The target is the iron-sulfur cluster assembly protein CyaY from Gammaproteobacteria: MKDHEYHALVDAFFQYVEDTIDESYPDIDCERAGGILTLVFENKTKVILNKQEPLHQIWVATRENGYHFELQGEQWTDNRFGLEIKALLGKACSDQSGEPVTFP

The starting binder is a nanobody, numbered sequentially along its chain: QVQLQESGGGLVQAGGSLRLSCAASGRIITVLDMGWYRQAPGKEREFVATISISGSQQYADSVKGRFTISRDNAKNTVYLQMNSLKPEDTAVYYCAATVLEPFGDDDELLILSQYWGQGTQVTVSS

Every structure and outcome here reflects how a predictive model sees the interface, and none comes from a laboratory measurement.

What happens when the nanobody receives L112N and S113G in CDR3?

Predicted affinity falls sharply, so the starting design remains the template, the best design so far on which each round builds. Binder L112 nestles among target I48, N50, W59, V60 and A61 and has a backbone hydrogen bond to N50, while binder S113 only grazes target W59. The variant cannot be placed reliably on CyaY. Polar asparagine probably suits this largely hydrophobic patch poorly, though glycine may also loosen the loop.

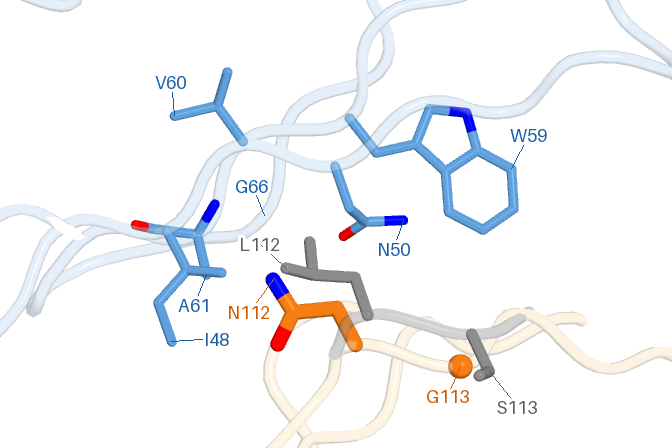
L112N and S113G are overlaid on the template's pose near target I48, N50, W59 and A61, with old side chains gray, new ones orange and target residues blue. Throughout, dashed lines are the polar contacts of just the one model drawn; the text follows the consensus of the predictions, so the two can differ.

How do the CDR2 replacements S52V and Q58D fare?

The variant ranks far lower than the template. Binder S52 rests against target N65 and binder Q58 against target F81, but the new side chains have no dependable position. Valine trades a small hydroxyl-bearing side chain for a branched hydrocarbon beside a polar amide. Aspartate is shorter than glutamine and brings a charge toward an aromatic ring. Either could be responsible.

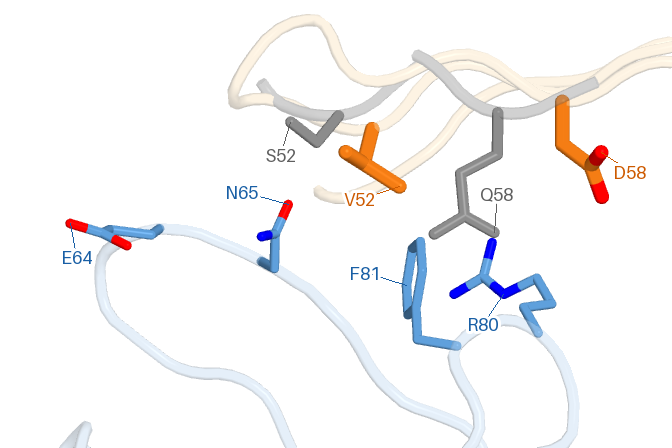
S52V and Q58D are shown with target E64, N65, R80 and F81.

What follows from L110V together with L112R?

This pair is predicted to diminish binding greatly. Both CDR3 leucines touch target I48, and binder L112 also reaches target W59, V60 and A61. No convincing complex emerges after the change. Valine has less reach, and arginine would be costly to bury. Both replacements of L112 put polar groups on a greasy surface, a plausible shared problem, although neither is tested alone.

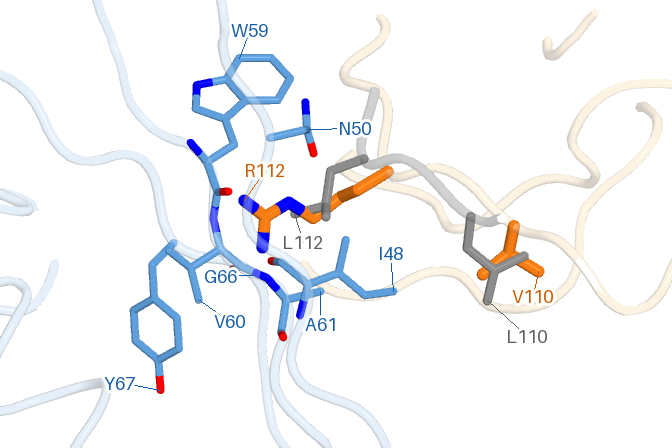
L112R and L110V are superimposed on the template's pose beside target I48, N50, W59, V60 and A61.

Where does a round with I53G and Q58K lead?

It is computed to be strongly unfavorable. In the template's CDR2, I53 lies against target E64 and Q58 against target F81, whereas the variant's contacts are uncertain. Glycine removes a side chain and frees the backbone, which may unsettle the loop. Lysine may also be repelled by the positive charge of nearby target R80.

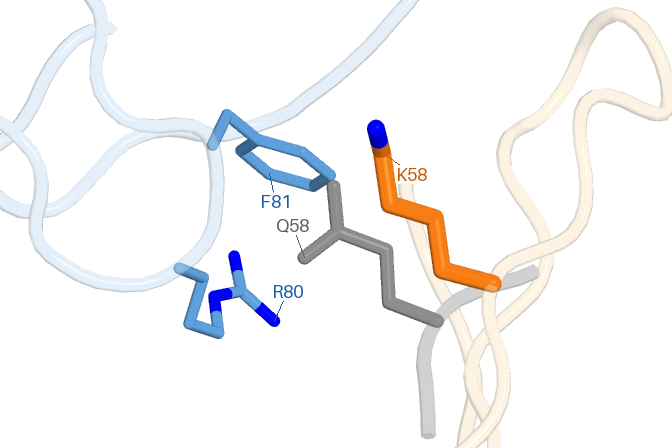
Q58K appears next to target R80 and F81.

What do two methionines, D33M and I111M, do?

Predicted affinity falls a long way. Binder D33 in CDR1 forms a salt bridge with target R80, and binder I111 in CDR3 fits against target I36 and N50. The model settles on no clear arrangement for the variant. Neutral methionine cannot keep the salt bridge, and at position 111 its flexible chain may fit less snugly than branched isoleucine.

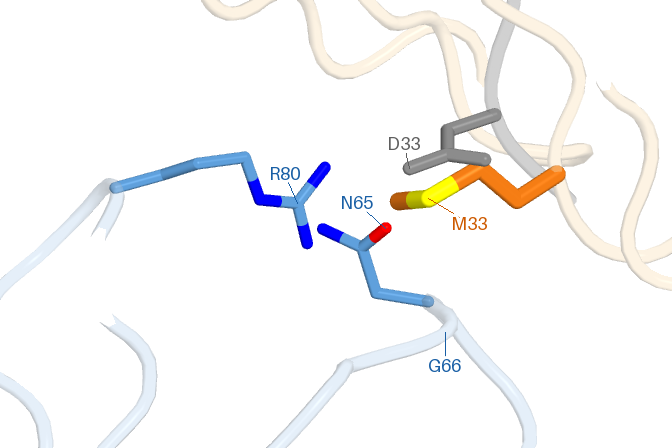
D33M is drawn with target N65, G66 and R80.

How does the design respond to L32Y and L110I?

It ranks much lower. Binder L32 in CDR1 sits against target A61, N65 and G66, and binder L110 meets target I48. Where their replacements would sit is unclear. Alanine and glycine let a partner come close to the target's backbone, so a tyrosine ring may be too bulky there. Isoleucine keeps position 110 hydrophobic but moves its branch point, which could matter too.

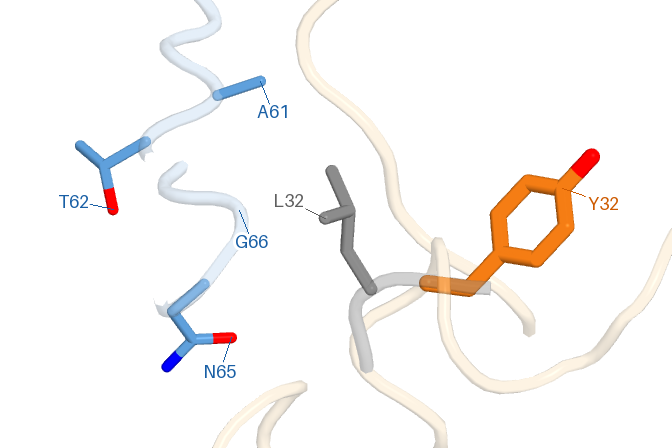
L32Y is laid over the template's pose near target A61, T62, N65 and G66.

And if the replacements are L32I and T98I?

They are predicted to diminish binding severely. Binder T98 in CDR3 hydrogen bonds to target H68, while binder L32 covers target A61, N65 and G66. The variant yields no trustworthy interface. Isoleucine lacks threonine's hydroxyl, so the loss of a polar partner for target H68 is one possible cause, and the altered branching at binder position 32 is another.

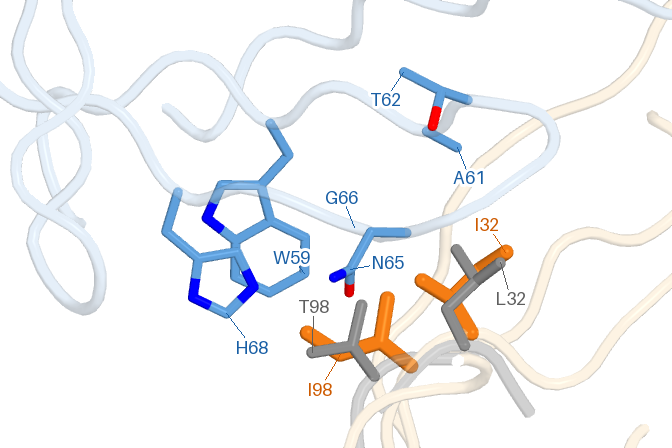
L32I and T98I are seen among target W59, A61, N65, G66 and H68.

What comes of placing glycines in CDR3 with E101G and L109G?

The result is a steep fall in predicted affinity. Binder L109 covers target A33 and I36, whereas binder E101 has no lasting contact with CyaY. The altered nanobody finds no well-defined position. Glycine at 109 gives up a hydrophobic side chain, and two new glycines may make this long loop harder to hold in shape.

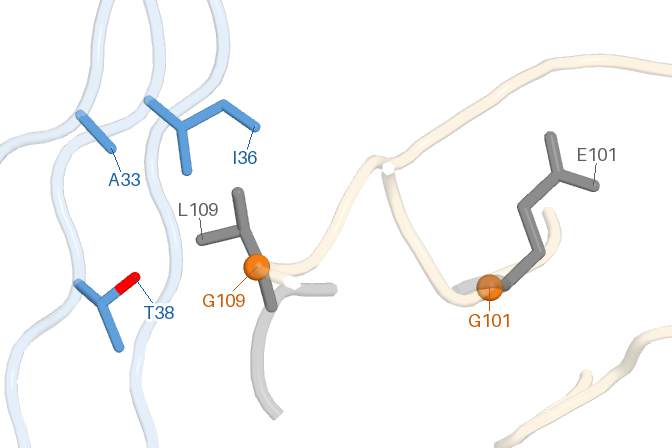
L109G and E101G are displayed with target A33, I36 and T38.

How does S54G combined with L100F compare with the template?

It ranks far lower. Binder L100 in CDR3 leans on target I48, and binder S54 in CDR2 just brushes target E64. The new contacts cannot be read with confidence. Phenylalanine is hydrophobic like leucine, but its broad, rigid ring may not fit the same space. Extra flexibility from glycine could also contribute.

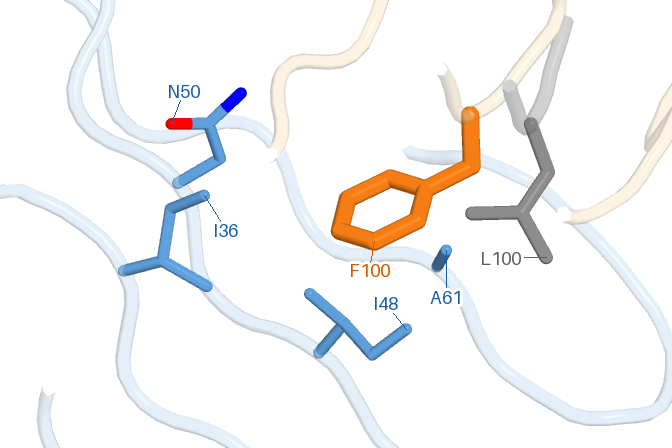
L100F is shown beside target I36, I48, N50 and A61.

What is the effect of L100V and L109H?

The round is computed to be highly unfavorable. It alters two hydrophobic contacts, binder L100 with target I48 and binder L109 with target A33 and I36, and leaves the binding geometry unresolved. Valine may be too short to reach its partner, while histidine offers a polar ring to a patch made of hydrocarbon side chains.

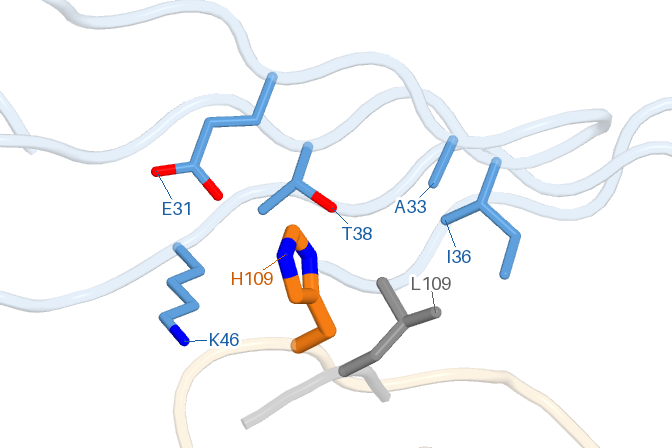
L109H is pictured with target E31, A33, I36, T38 and K46.

What about S54T paired with L100H?

Predicted affinity falls heavily. The template has a faint contact between binder S54 and target E64 and a firmer one between binder L100 and target I48, but the variant has no reliable fit. Phenylalanine, valine and histidine at position 100 have now all accompanied large losses. That suggests a preference for leucine's shape, with the caution that each comes with a second replacement.

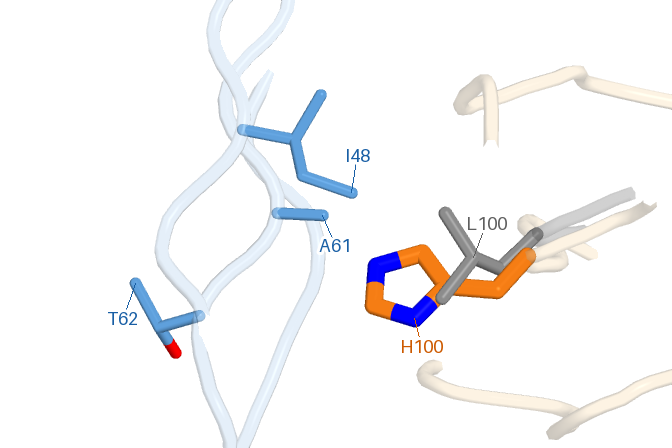
L100H appears with target I48, A61 and T62.

How do I53P and Q58R affect the design?

Together they are predicted to diminish binding drastically. The original residues contact target E64 and F81, respectively, and the model is unsure how the variant would dock. Proline restricts the backbone and removes its amide hydrogen, which may distort CDR2. Arginine, like aspartate and lysine before it, puts a charge at binder position 58, where a neutral side chain may better suit the target's ring.

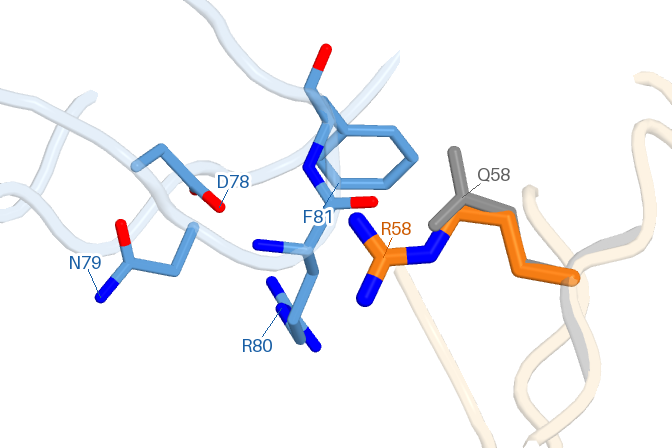
Q58R is overlaid on the template's pose by target D78, N79, R80 and F81.

What happens when I111M is paired with D33L?

This variant ranks much lower than the template. Leucine is close to aspartate in size but cannot reproduce its salt bridge to target R80, and no credible bound arrangement appears. The missing charge is a tempting explanation. However, both rounds that neutralize binder D33 also carry I111M, so disturbed packing against target I36 and N50 explains them equally well.

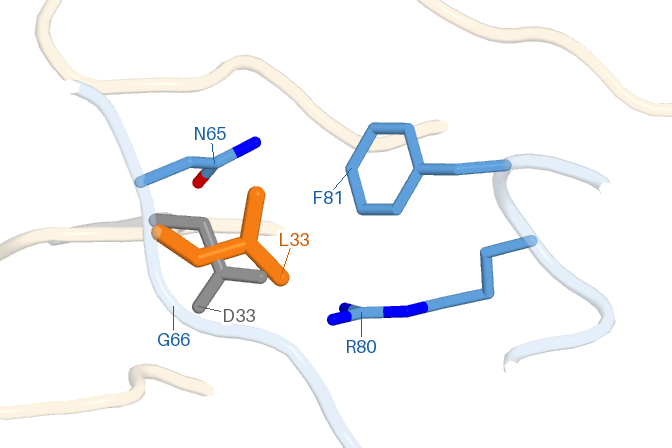
D33L is superimposed on the template's pose alongside target N65, G66, R80 and F81.

Where do I53L and Q57A in CDR2 leave the design?

Predicted affinity rises, and this variant becomes the template. Binder L53 still lies against target E64 and now also forms a hydrogen bond with it, backbone to backbone. Binder position 57 makes no consistent target contact before or after. Leucine branches farther from the backbone than isoleucine, which may let the two loops align more closely, though an indirect effect of Q57A cannot be excluded.

Other contacts shift as well. Binder S54 gains a hydrogen bond to target E64, binder D33 gains one to the backbone of target G66, and binder L32 exchanges its contact with G66 for one with E64. Meanwhile, binder T98 loses its hydrogen bond to target H68, and binder L112 loses touch with target I48.

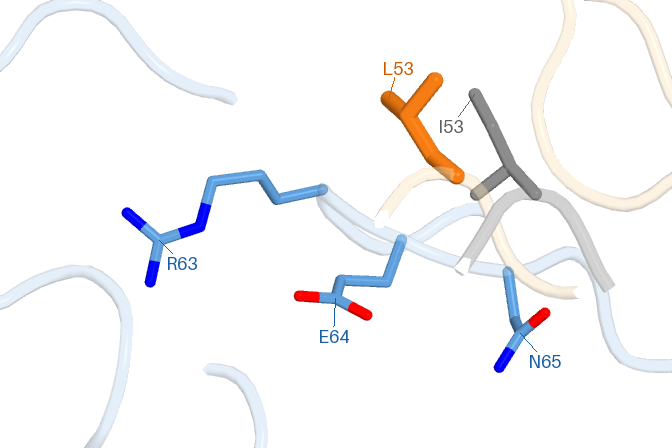
I53L is drawn beside target R63, E64 and N65.

What do L110Y and I111L do to this template?

The variant ranks lower, so neither replacement is kept. Binder Y110 maintains the contact that leucine made with target I48, but binder L111 only skims target I36 and N50, where isoleucine sat firmly. Binder L109 also loses target I36, and binder L32 loses target E64. Isoleucine's shape may matter at position 111, or the larger tyrosine may push its neighbors out of place.

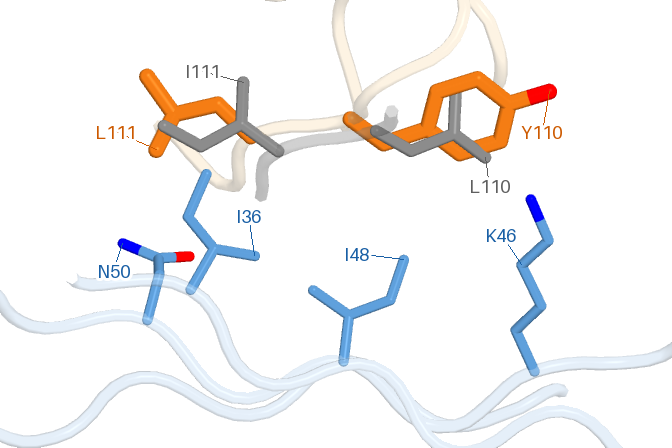
L110Y and I111L are shown with target I36, K46, I48 and N50.

How does a round with L100M and E108Y turn out?

It is computed to be very unfavorable. In the current template, binder L100 touches target I48 and A61, and binder E108 has a backbone hydrogen bond with target K46. The variant's placement is too uncertain to describe. Methionine is another departure from leucine's shape at position 100. Tyrosine need not break a backbone bond, but it adds bulk and removes a negative charge near a lysine, so either replacement could be at fault.

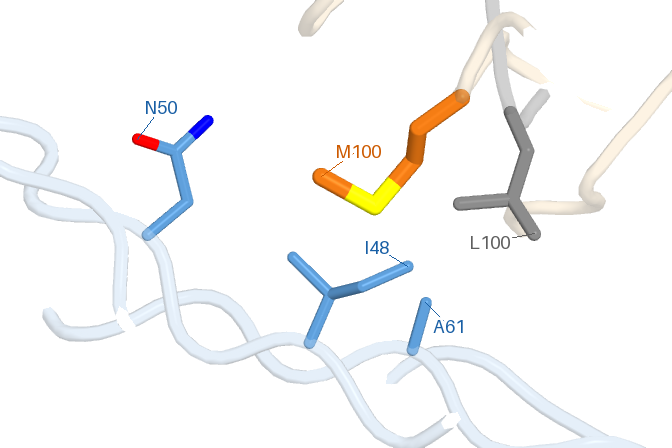
L100M is seen near target I48, N50 and A61.

What results from changing neighbors in CDR1 with L32W and D33E?

Predicted affinity falls far below the template's. Binder L32 is tucked against target A61, E64 and N65, and binder D33 hydrogen bonds to the backbone of target G66. No dependable complex is modelled for the new pair. Tryptophan may crowd a site where tyrosine and isoleucine also accompanied losses. Glutamate preserves the charge at position 33, but its extra carbon could misplace the acidic group.

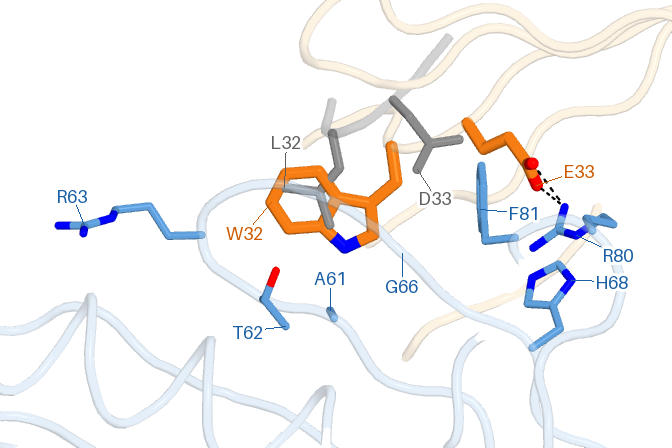
L32W and D33E appear among target A61, T62, G66, H68, R80 and F81.

What do T98D and L109M in CDR3 bring?

They are predicted to boost binding greatly, and both enter the template. Binder T98 had only a glancing contact with target G66. D98 sits against that glycine, hydrogen bonds to target H68 and forms a salt bridge with target R80. Binder M109 covers target A33 and I36 as leucine did, and binder D33 gains a contact with target N65. A short acidic side chain that engages both histidine and arginine seems the likelier source of the gain, but methionine's share cannot be separated out.

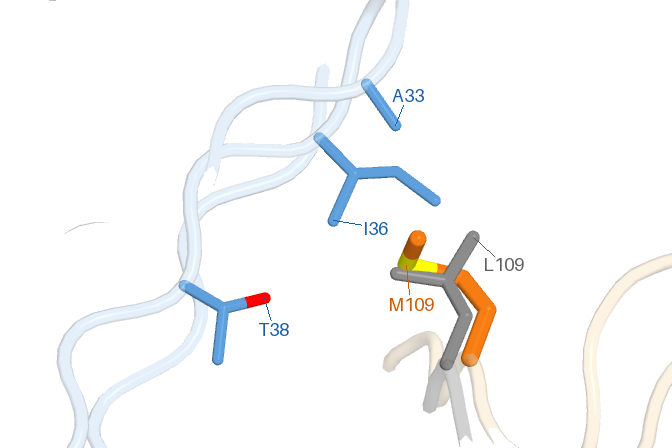
L109M is displayed with target A33, I36 and T38.

The best design overall carries I53L, Q57A, T98D and L109M, ranks far higher than the start and has a confidently predicted interface: QVQLQESGGGLVQAGGSLRLSCAASGRIITVLDMGWYRQAPGKEREFVATISLSGSAQYADSVKGRFTISRDNAKNTVYLQMNSLKPEDTAVYYCAADVLEPFGDDDEMLILSQYWGQGTQVTVSS

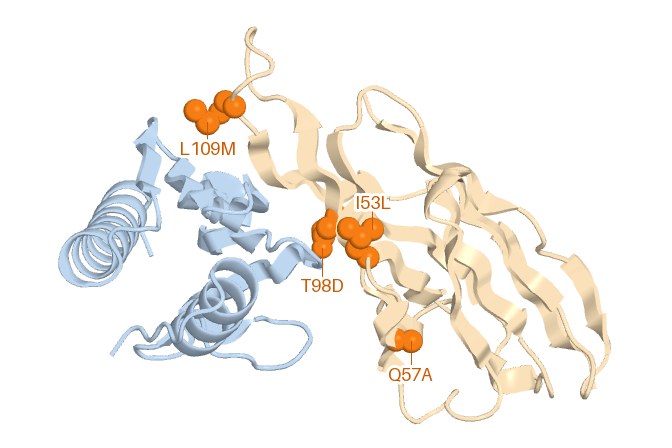
The whole final complex is shown with the target pale blue, the binder pale orange and the side chains that differ from the start as orange spheres.

What, then, does CyaY want from a binder?

The predictions favor a hydrophobic CDR3 spread across the target's strands. Binder L100 and L110 cover target I48, binder F103, M109 and I111 gather around target I36, and binder L112 lies over target W59, V60 and A61 with a backbone hydrogen bond to N50. Leucine or methionine appears suitable at position 109.

Beside this patch, they favor short acidic side chains. Binder D33 and D98 both pair with target R80, which also hydrogen bonds to the binder's framework residue Y37, and D98 reaches target H68 as well. Along the target's loops, binder L32, L53 and S54 engage E64 through packing and hydrogen bonds, while the binder's neutral T50 and Q58 rest against target F81.

The predictions disfavor variants with polar residues at binder positions 109 or 112, large rings at 32 or 100, a charge at 58, glycine or proline at 53, or a replacement for D33. Even conservative changes at 32, 100, 110 and 111 accompany losses, suggesting that shape counts along with hydrophobicity. Because every round changes two residues, each preference for a single position remains an inference.